The target is a DUF6150 family protein from Alteromonadaceae, possibly just one domain of it: MRVFQTFNQGEAHYIAYITQDVSQADLCVYITKNQGLAYGENRWFITNNKTQTDKTLFFGSRGSAQLVVCFVNSPALAGWQRNHPLQGKLCRF

Our starting antibody Fv, numbered sequentially along each chain, is: VH: EVQLVQSGPELKKPGASVKVSCKASGYTSTNATINWVRQAPGQGLEWMGWIDTGTGKTTYADDFKGRFVFSLDTSVSTAYLQISSLKAEDTAVYYCEREDDFINWGQGTLVTVSS VL: DIQVTQSPSSLSASVGDRVTITCITSTDIGTPLNWYQQKPGKVPKLLISGTKFLQPGVPSRFSGSGSGTDFTLTISSLQPEDVATYYCLQVDKPPRTFGQGTKVEIK

The two are predicted to dock like this:
């Protein structure tokens, strides 16, 4: 998923909270530096450039977040940790 | 930048086994998936599966569940494909492909199975 | 499993012609579709990732388009060095699935 990071909560498709604790995450995400390799919901390319992004996210507080994410250092560790309403819908319009 | 060097060509008889190696050299700061891809002579590309270098977790395409085994030796940055009970239809070039923030291919390994 | 149907299986065109290769997936995959070039006797080379992202060093005459189920690789002006077999690969869900390939030749 190619993510435009916004600092304007009002324009975001989703508000996400970043946790360092995998046990609290809804979704573990692998960050790629190559936008062409940002496959599916579990591998993200994050940019401040709106061109050619799939979704706009605001990274905010836990209380406002629709999604709790943990960034991981291996693609095999990436994935949904629990059933979630956004599962299968993150990359779709 | 990562270079993948695969082991040399193999000539085997039916029923034998083969182990193809895929050694990564150069800088590798991240974990990756090592994909294995088969190409029979004059045929297209076929995804066999992958192994994750960080966890050792494997995924196999249905046609490759059984006689095909992926493994790692992380001490020498090497992935392996082992094929047991070789059949004539296993004759192919076998590629490894490392995927992290970049995609790098090995040069391929020809395995020939003939009586 | 996601089936990928690639067409045509082969084509012959003149230098300077516009060439179009199509891949159709059995389910909506969004955009995770890659294009590879394989020259005779060579290892496959990634041209385009994620439908439209041209890899470094790939000539700008190559472009990719589509989304969902219908994907296209275009060579705007065919050159002699473009003689190869081209493959798409869906990378949305395992098992990853290649198209059958398209052999491109010069007339």
């Amino acid at each position: 998923m190619r993510v435009f990071q916004t600092f304007n909560q009002g324009e975001a498709h989703y508000i996400a909270y970043i946790t360092q604790d995998v046990s609290q995450a809804d979704l573990c995400v692998y960050i790629t530096k190559n936008q062409g390799l940002a496959y599916g919901e579990n591998r993200w390319f994050i940019t401040n450039n709106k061109t050619q992004t799939d979704k706009t996210l605001f990274f905010g507080s836990r209380g406002s977040a629709q999604l709790v994410v943990c960034f991981v250092n291996s693609p095999a560790l990436a994935g949904w940790q629990r059933n979630h309403p956004l599962q299968g819908k993150l990359c779709r319009f | 930048e990562v270079q993948l060097v695969q082991s040399g060509p193999e000539l085997k008889k039916p029923g034998a086994s083969v182990k193809v190696s895929c050694k990564a050299s150069g800088y590798t700061s991240t974990n990756a998936t090592i994909n294995w891809v088969r190409q029979a002579p004059g045929q297209g590309l076929e995804w066999m599966g992958w192994i994750d270098t960080g966890t050792g977790k494997t995924t196999y395409a249905d046609d490759f569940k059984g006689r095909f085994v992926f493994s790692l030796d992380t001490s020498v940055s090497t992935a392996y494909l082992q094929i047991s009970s070789l059949k004539a239809e296993d004759t192919a070039v076998y590629y490894c492909e490392r995927e992290d923030d970049f995609i790098n291919w090995g040069q391929g390994t020809l395995v020939t199975v003939s009586s | 499993d996601i089936q990928v149907t690639q067409s045509p299986s082969s084509l012959s065109a003149s230098v300077g012609d516009r060439v179009t290769i199509t891949c159709i997936t059995s389910t909506d995959i969004g955009t995770p579709l890659n294009w590879y070039q394989q020259k005779p006797g060579k290892v496959p080379k990634l041209l385009i990732s994620g439908t439209k992202f041209l890899q470094p060093g790939v000539p700008s005459r190559f472009s990719g388009s589509g989304s969902g189920t219908d994907f296209t690789l275009t060579i705007s002006s065919l050159q002699p060095e473009d003689v190869a077999t081209y493959y798409c690969l869906q990378v949305d869900k395992p098992p990853r699935t290649f198209g059958q390939g398209t052999k491109v030749e010069i007339k």

Every structure and effect we discuss is a model's prediction, plausible but untested by experiment.

We begin with light-chain valine 91 to proline, in CDR-L3, where the valine rests against the target's Tyr39. The predicted consequence is that binding improves, and we carry the mutation forward. Proline keeps that contact, and light-chain Arg96 gains a hydrogen bond to the same tyrosine. Proline's rigid ring may steady the loop while still offering a compact nonpolar surface.

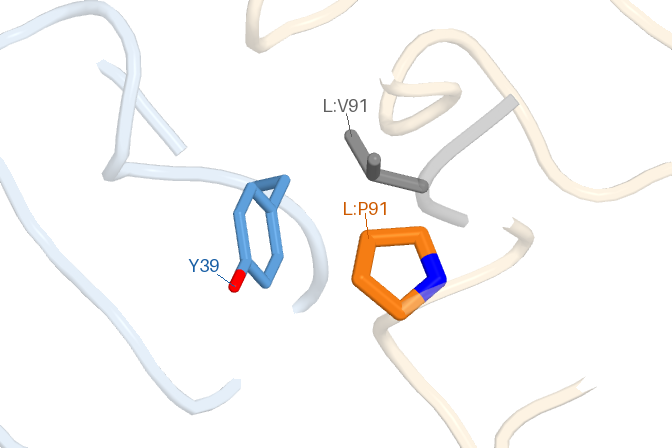
Light-chain valine 91 to proline beside the target's Tyr39, with the old side chain gray, the new one orange and target residues blue. In every panel, a dashed line is a polar contact in that particular model; the text goes by what most predictions agree on, which may be fewer bonds.

Now take light-chain serine 49 to lysine. This framework serine lies against the target's Gly36 and hydrogen-bonds to its backbone. The variant's predicted grip loosens sharply compared with the best design so far. The model cannot settle on a bound arrangement; a long, charged side chain probably has no room so close to the target's backbone.

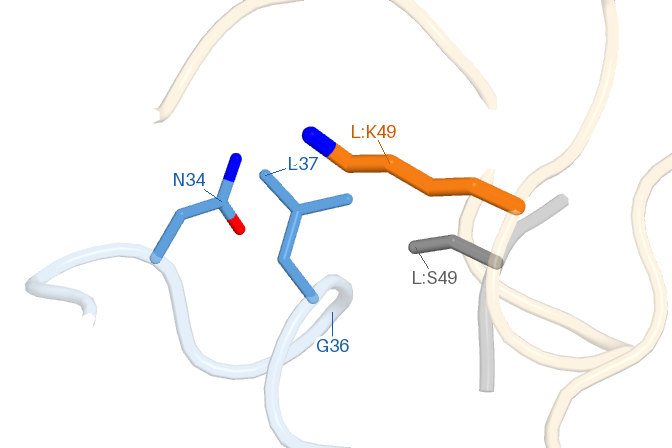
Light-chain serine 49 to lysine, with the target's Asn34, Gly36 and Leu37.

In CDR-H2, we try heavy-chain aspartate 52 to isoleucine. The aspartate hydrogen-bonds to the target's Ser74 and touches Leu77. The mutation is predicted to be unfavorable for binding. No reliable complex emerges, but isoleucine's side chain cannot accept a hydrogen bond, which may matter more than the nonpolar surface it adds.

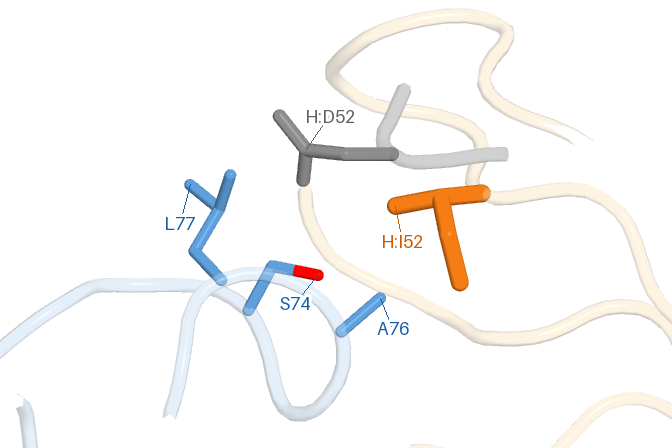
Heavy-chain aspartate 52 to isoleucine, with the target's Ser74, Ala76 and Leu77.

The next variant pairs heavy-chain aspartate 52 to glutamate with heavy-chain aspartate 100 to glutamate. Asp52 has the contacts we just saw, while Asp100, in CDR-H3, only grazes the target's Tyr30 and Leu37. Here, computed binding worsens greatly, and the antibody's placement becomes uncertain. Both charges are preserved, so the extra length may be the trouble, though we cannot say at which position.

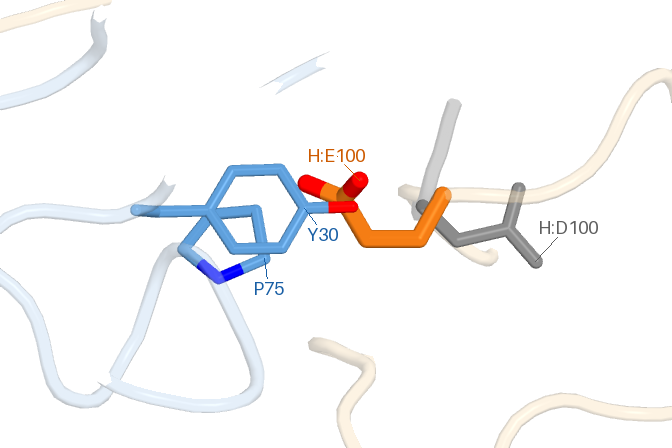
Heavy-chain aspartate 100 to glutamate near the target's Tyr30 and Pro75, with the variant laid onto the earlier design's pose.

Consider light-chain asparagine 34 to tyrosine, in CDR-L1. In the best design so far, the asparagine just brushes the target's Tyr39. The modelled grip becomes much looser. We have no trustworthy complex to inspect, but a bulky ring could well crowd the space that the target's own tyrosine occupies.

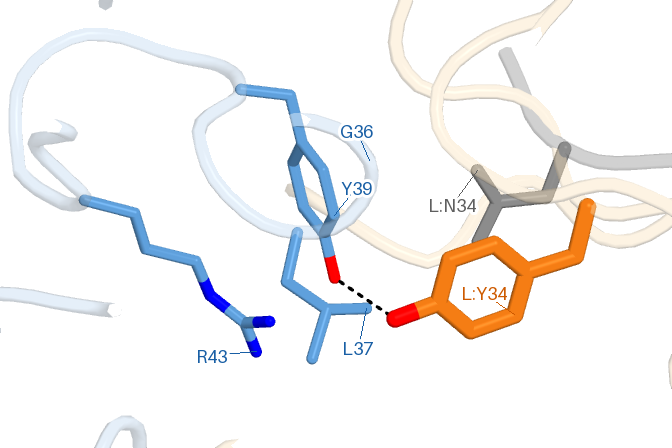
Light-chain asparagine 34 to tyrosine, with the target's Gly36, Leu37, Tyr39 and Arg43.

Now we combine heavy-chain threonine 33 to leucine, in CDR-H1, with light-chain proline 32 to serine, in CDR-L1. The threonine touches the target's Ala76 and hydrogen-bonds to its backbone; the proline leans on the target's Tyr39. The pair is favorable for predicted binding, and we keep both.

The antibody shifts on the target. Leucine meets Pro75, while serine holds on to Tyr39 and adds a hydrogen bond to the Gly40 backbone. Heavy-chain Asn31 bonds to the target's Asn73 backbone, and heavy-chain Asp52 trades Leu77 for Ala76, bonding to its backbone too. Heavy-chain Trp50 leaves Ala76, and heavy-chain Glu99 loses its bond to Tyr39. With so much moving, neither mutation can take the credit alone.

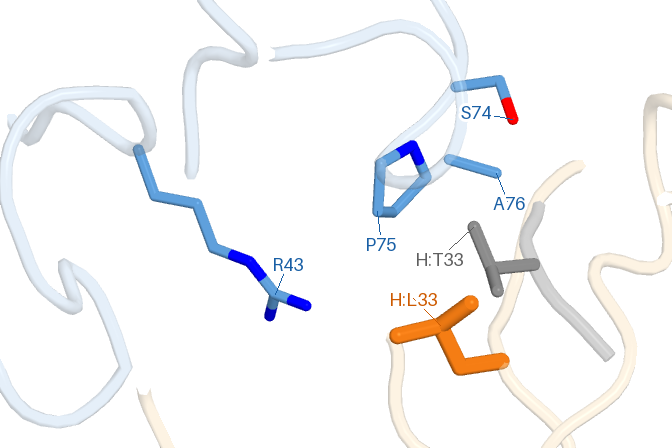
Heavy-chain threonine 33 to leucine, with the target's Arg43, Ser74, Pro75 and Ala76.

What about light-chain arginine 96 to lysine? This CDR-L3 arginine now sits near another positive charge, the target's Arg43. The model's answer is that binding worsens. Lysine hydrogen-bonds to the target's Tyr39, as does heavy-chain Glu99, but light-chain Asn34 loses its own bond there, and heavy-chain Asp101 loses its bonds to the target's Thr32 and Lys33 backbone. Those losses apparently outweigh the gains.

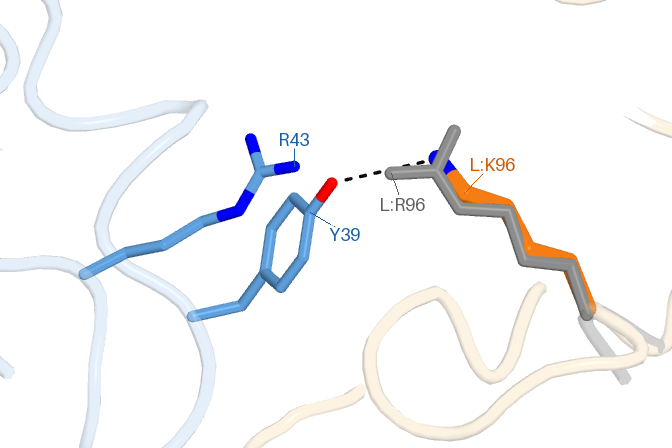
Light-chain arginine 96 to lysine, with the target's Tyr39 and Arg43.

We turn to CDR-L2 and light-chain phenylalanine 53 to leucine. The ring spreads across the target's Arg2, Gln35 and Gly36. This variant's grip is expected to loosen. Leucine reaches only Gln35, and the backbone hydrogen bond between light-chain Gly50 and the target's Gly36 disappears. A broad, flat side chain seems to cover this patch better than a branched one.

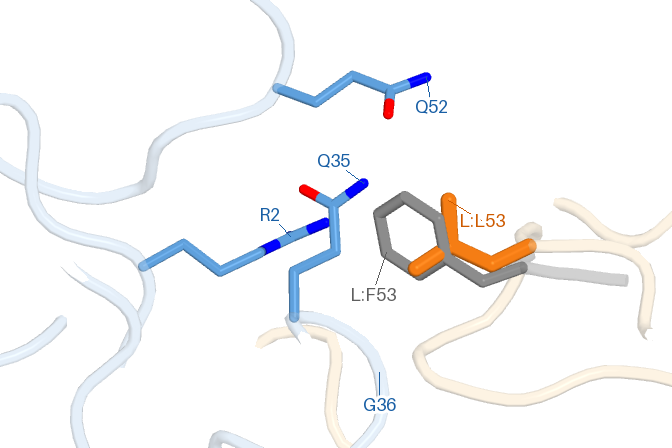
Light-chain phenylalanine 53 to leucine, with the target's Arg2, Gln35, Gly36 and Gln52.

Next comes light-chain serine 49 to glutamine, with the serine still nestled against the target's Gly36. The mutation is unfavorable for modelled binding. Glutamine touches Gly36 too, but the neighboring light-chain Gly50 loses its backbone bond to that residue. Taken with lysine, this suggests that longer side chains interfere with a close backbone approach.

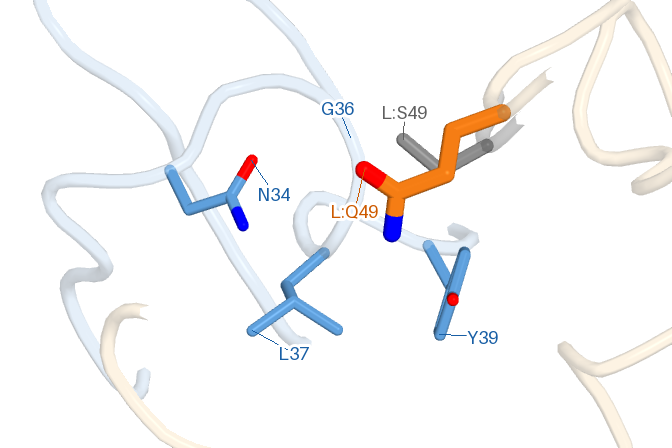
Light-chain serine 49 to glutamine, with the target's Asn34, Gly36, Leu37 and Tyr39.

Let us look at heavy-chain leucine 33 to glycine, where the leucine presses on the target's Pro75. In the prediction, binding worsens greatly. Glycine scarcely reaches the proline, and although heavy-chain Trp50 now contacts it, hydrogen bonds are lost from heavy-chain Asp101 to the target's Thr32 and Lys33, and from light-chain Thr31 to its Arg2. Nonpolar bulk here probably helps seat the whole antibody.

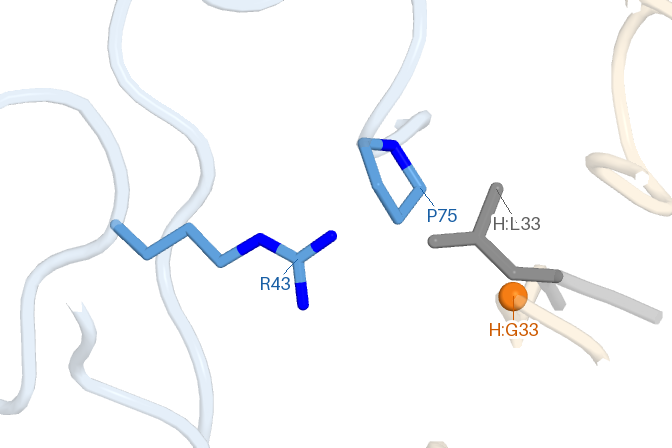
Heavy-chain leucine 33 to glycine, with the target's Arg43 and Pro75.

Then we have light-chain proline 91 to glutamate, replacing a ring that lies against the target's Tyr39. The computed grip loosens dramatically. The model finds no dependable way to place this variant. A flexible, charged side chain is likely a poor substitute for a compact nonpolar contact.

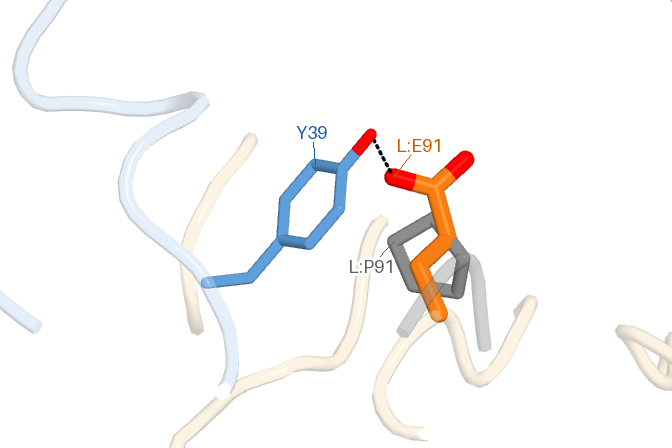
Light-chain proline 91 to glutamate beside the target's Tyr39.

Now consider light-chain serine 32 to isoleucine. The serine touches the target's Tyr39 and hydrogen-bonds to its Gly40 backbone. This is predicted to be strongly unfavorable for binding. Isoleucine keeps the tyrosine contact but not the bond, and heavy-chain Thr55 and Lys57 come away from the target's Leu77 and Ala76, respectively. The earlier proline lacked a hydroxyl too, so isoleucine's branched bulk may be part of the cost.

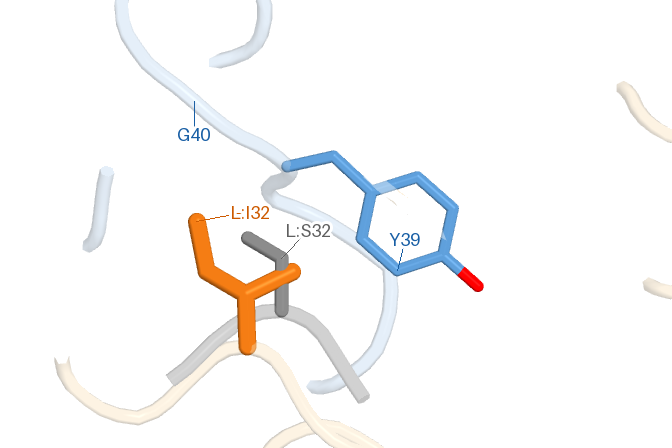
Light-chain serine 32 to isoleucine, with the target's Tyr39 and Gly40.

Nearby, we try light-chain asparagine 34 to aspartate. In the best design so far, the asparagine hydrogen-bonds to the target's Tyr39. By the model's account, binding improves, so the aspartate stays. It preserves the bond and also fits against the tyrosine. A carboxylate may be a stronger partner for the tyrosine's hydroxyl, without the bulk we tried here earlier.

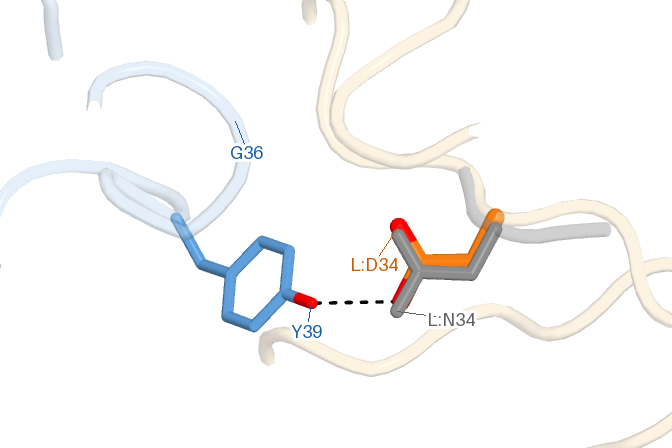
Light-chain asparagine 34 to aspartate, with the target's Gly36 and Tyr39.

Back in CDR-H2, we make heavy-chain lysine 57 to leucine, where the lysine rests on the target's Ala76. The predicted grip tightens, and we adopt this mutation. Leucine touches the same alanine, so the contacts alone do not explain the gain. Possibly an uncharged, nonpolar side chain better suits this hydrophobic stretch of helix.

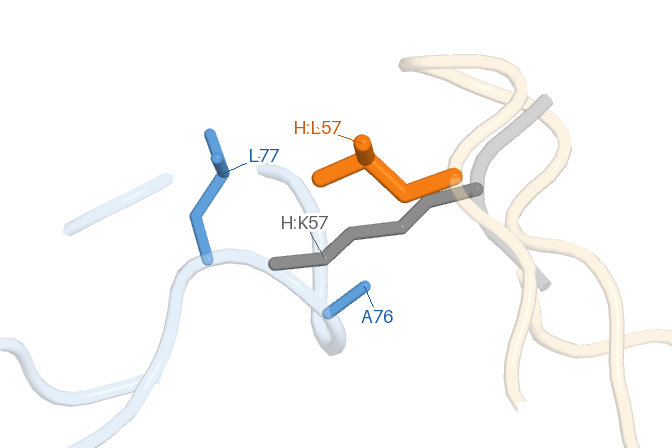
Heavy-chain lysine 57 to leucine, with the target's Ala76 and Leu77.

Take light-chain proline 91 to lysine, again altering the ring beside the target's Tyr39. The mutation is expected to be unfavorable for binding. Lysine still touches the tyrosine, and light-chain Thr31 gains a hydrogen bond to the target's Arg2, but light-chain Asp92 loses contact with Tyr39. Both charges have now fared worse than proline, suggesting that its compact, rigid shape matters.

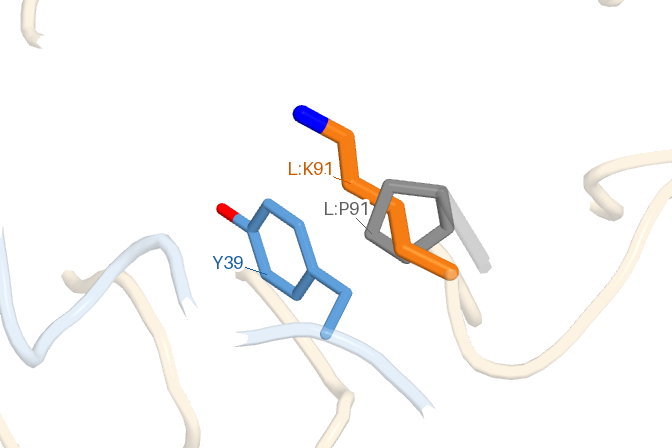
Light-chain proline 91 to lysine beside the target's Tyr39.

The best design overall therefore carries heavy-chain Leu33 and Leu57 with light-chain Ser32, Asp34 and Pro91. Its interface is modelled with confidence, and it is predicted to bind far better than our starting antibody.

Its sequence is: VH: EVQLVQSGPELKKPGASVKVSCKASGYTSTNALINWVRQAPGQGLEWMGWIDTGTGLTTYADDFKGRFVFSLDTSVSTAYLQISSLKAEDTAVYYCEREDDFINWGQGTLVTVSS VL: DIQVTQSPSSLSASVGDRVTITCITSTDIGTSLDWYQQKPGKVPKLLISGTKFLQPGVPSRFSGSGSGTDFTLTISSLQPEDVATYYCLQPDKPPRTFGQGTKVEIK

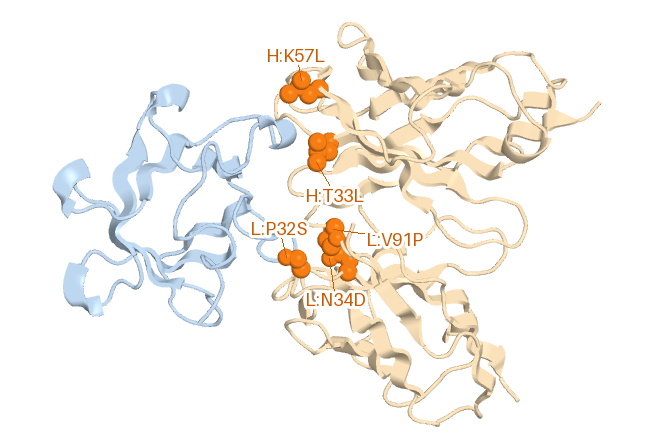
The whole final complex, with the target pale blue, the antibody pale orange and side chains that differ from the start as orange spheres.

So what does this target want? Around its Tyr39, the predictions favor compact light-chain residues: proline at 91, aspartate at 34 to bond with the tyrosine, and serine at 32 to reach the Gly40 backbone. At its Gly36, they favor a small light-chain Ser49, leaving room for Gly50's backbone bond, and the broad ring of Phe53. Along its Pro75 to Leu77 helix, they favor nonpolar heavy-chain leucines at 33 and 57, with a short hydrogen-bond acceptor, Asp52, among them.

They also favor preserving heavy-chain Asp101's bonds to the target's Thr32 through Asn34, and keeping light-chain Arg96 over lysine despite the nearby like charge. Salt bridges from heavy-chain Glu99 to the target's Arg43 and from light-chain Asp28 to its Arg92 appear in both the starting and final designs, though we never mutate them.

On the light chain, the predictions argue against bulk at 32 and 34, long side chains at 49, charge at 91 and losing the ring at 53. On the heavy chain, they argue against stripping the side chain from 33, making 52 nonpolar, or lengthening the aspartates at 52 and 100 together.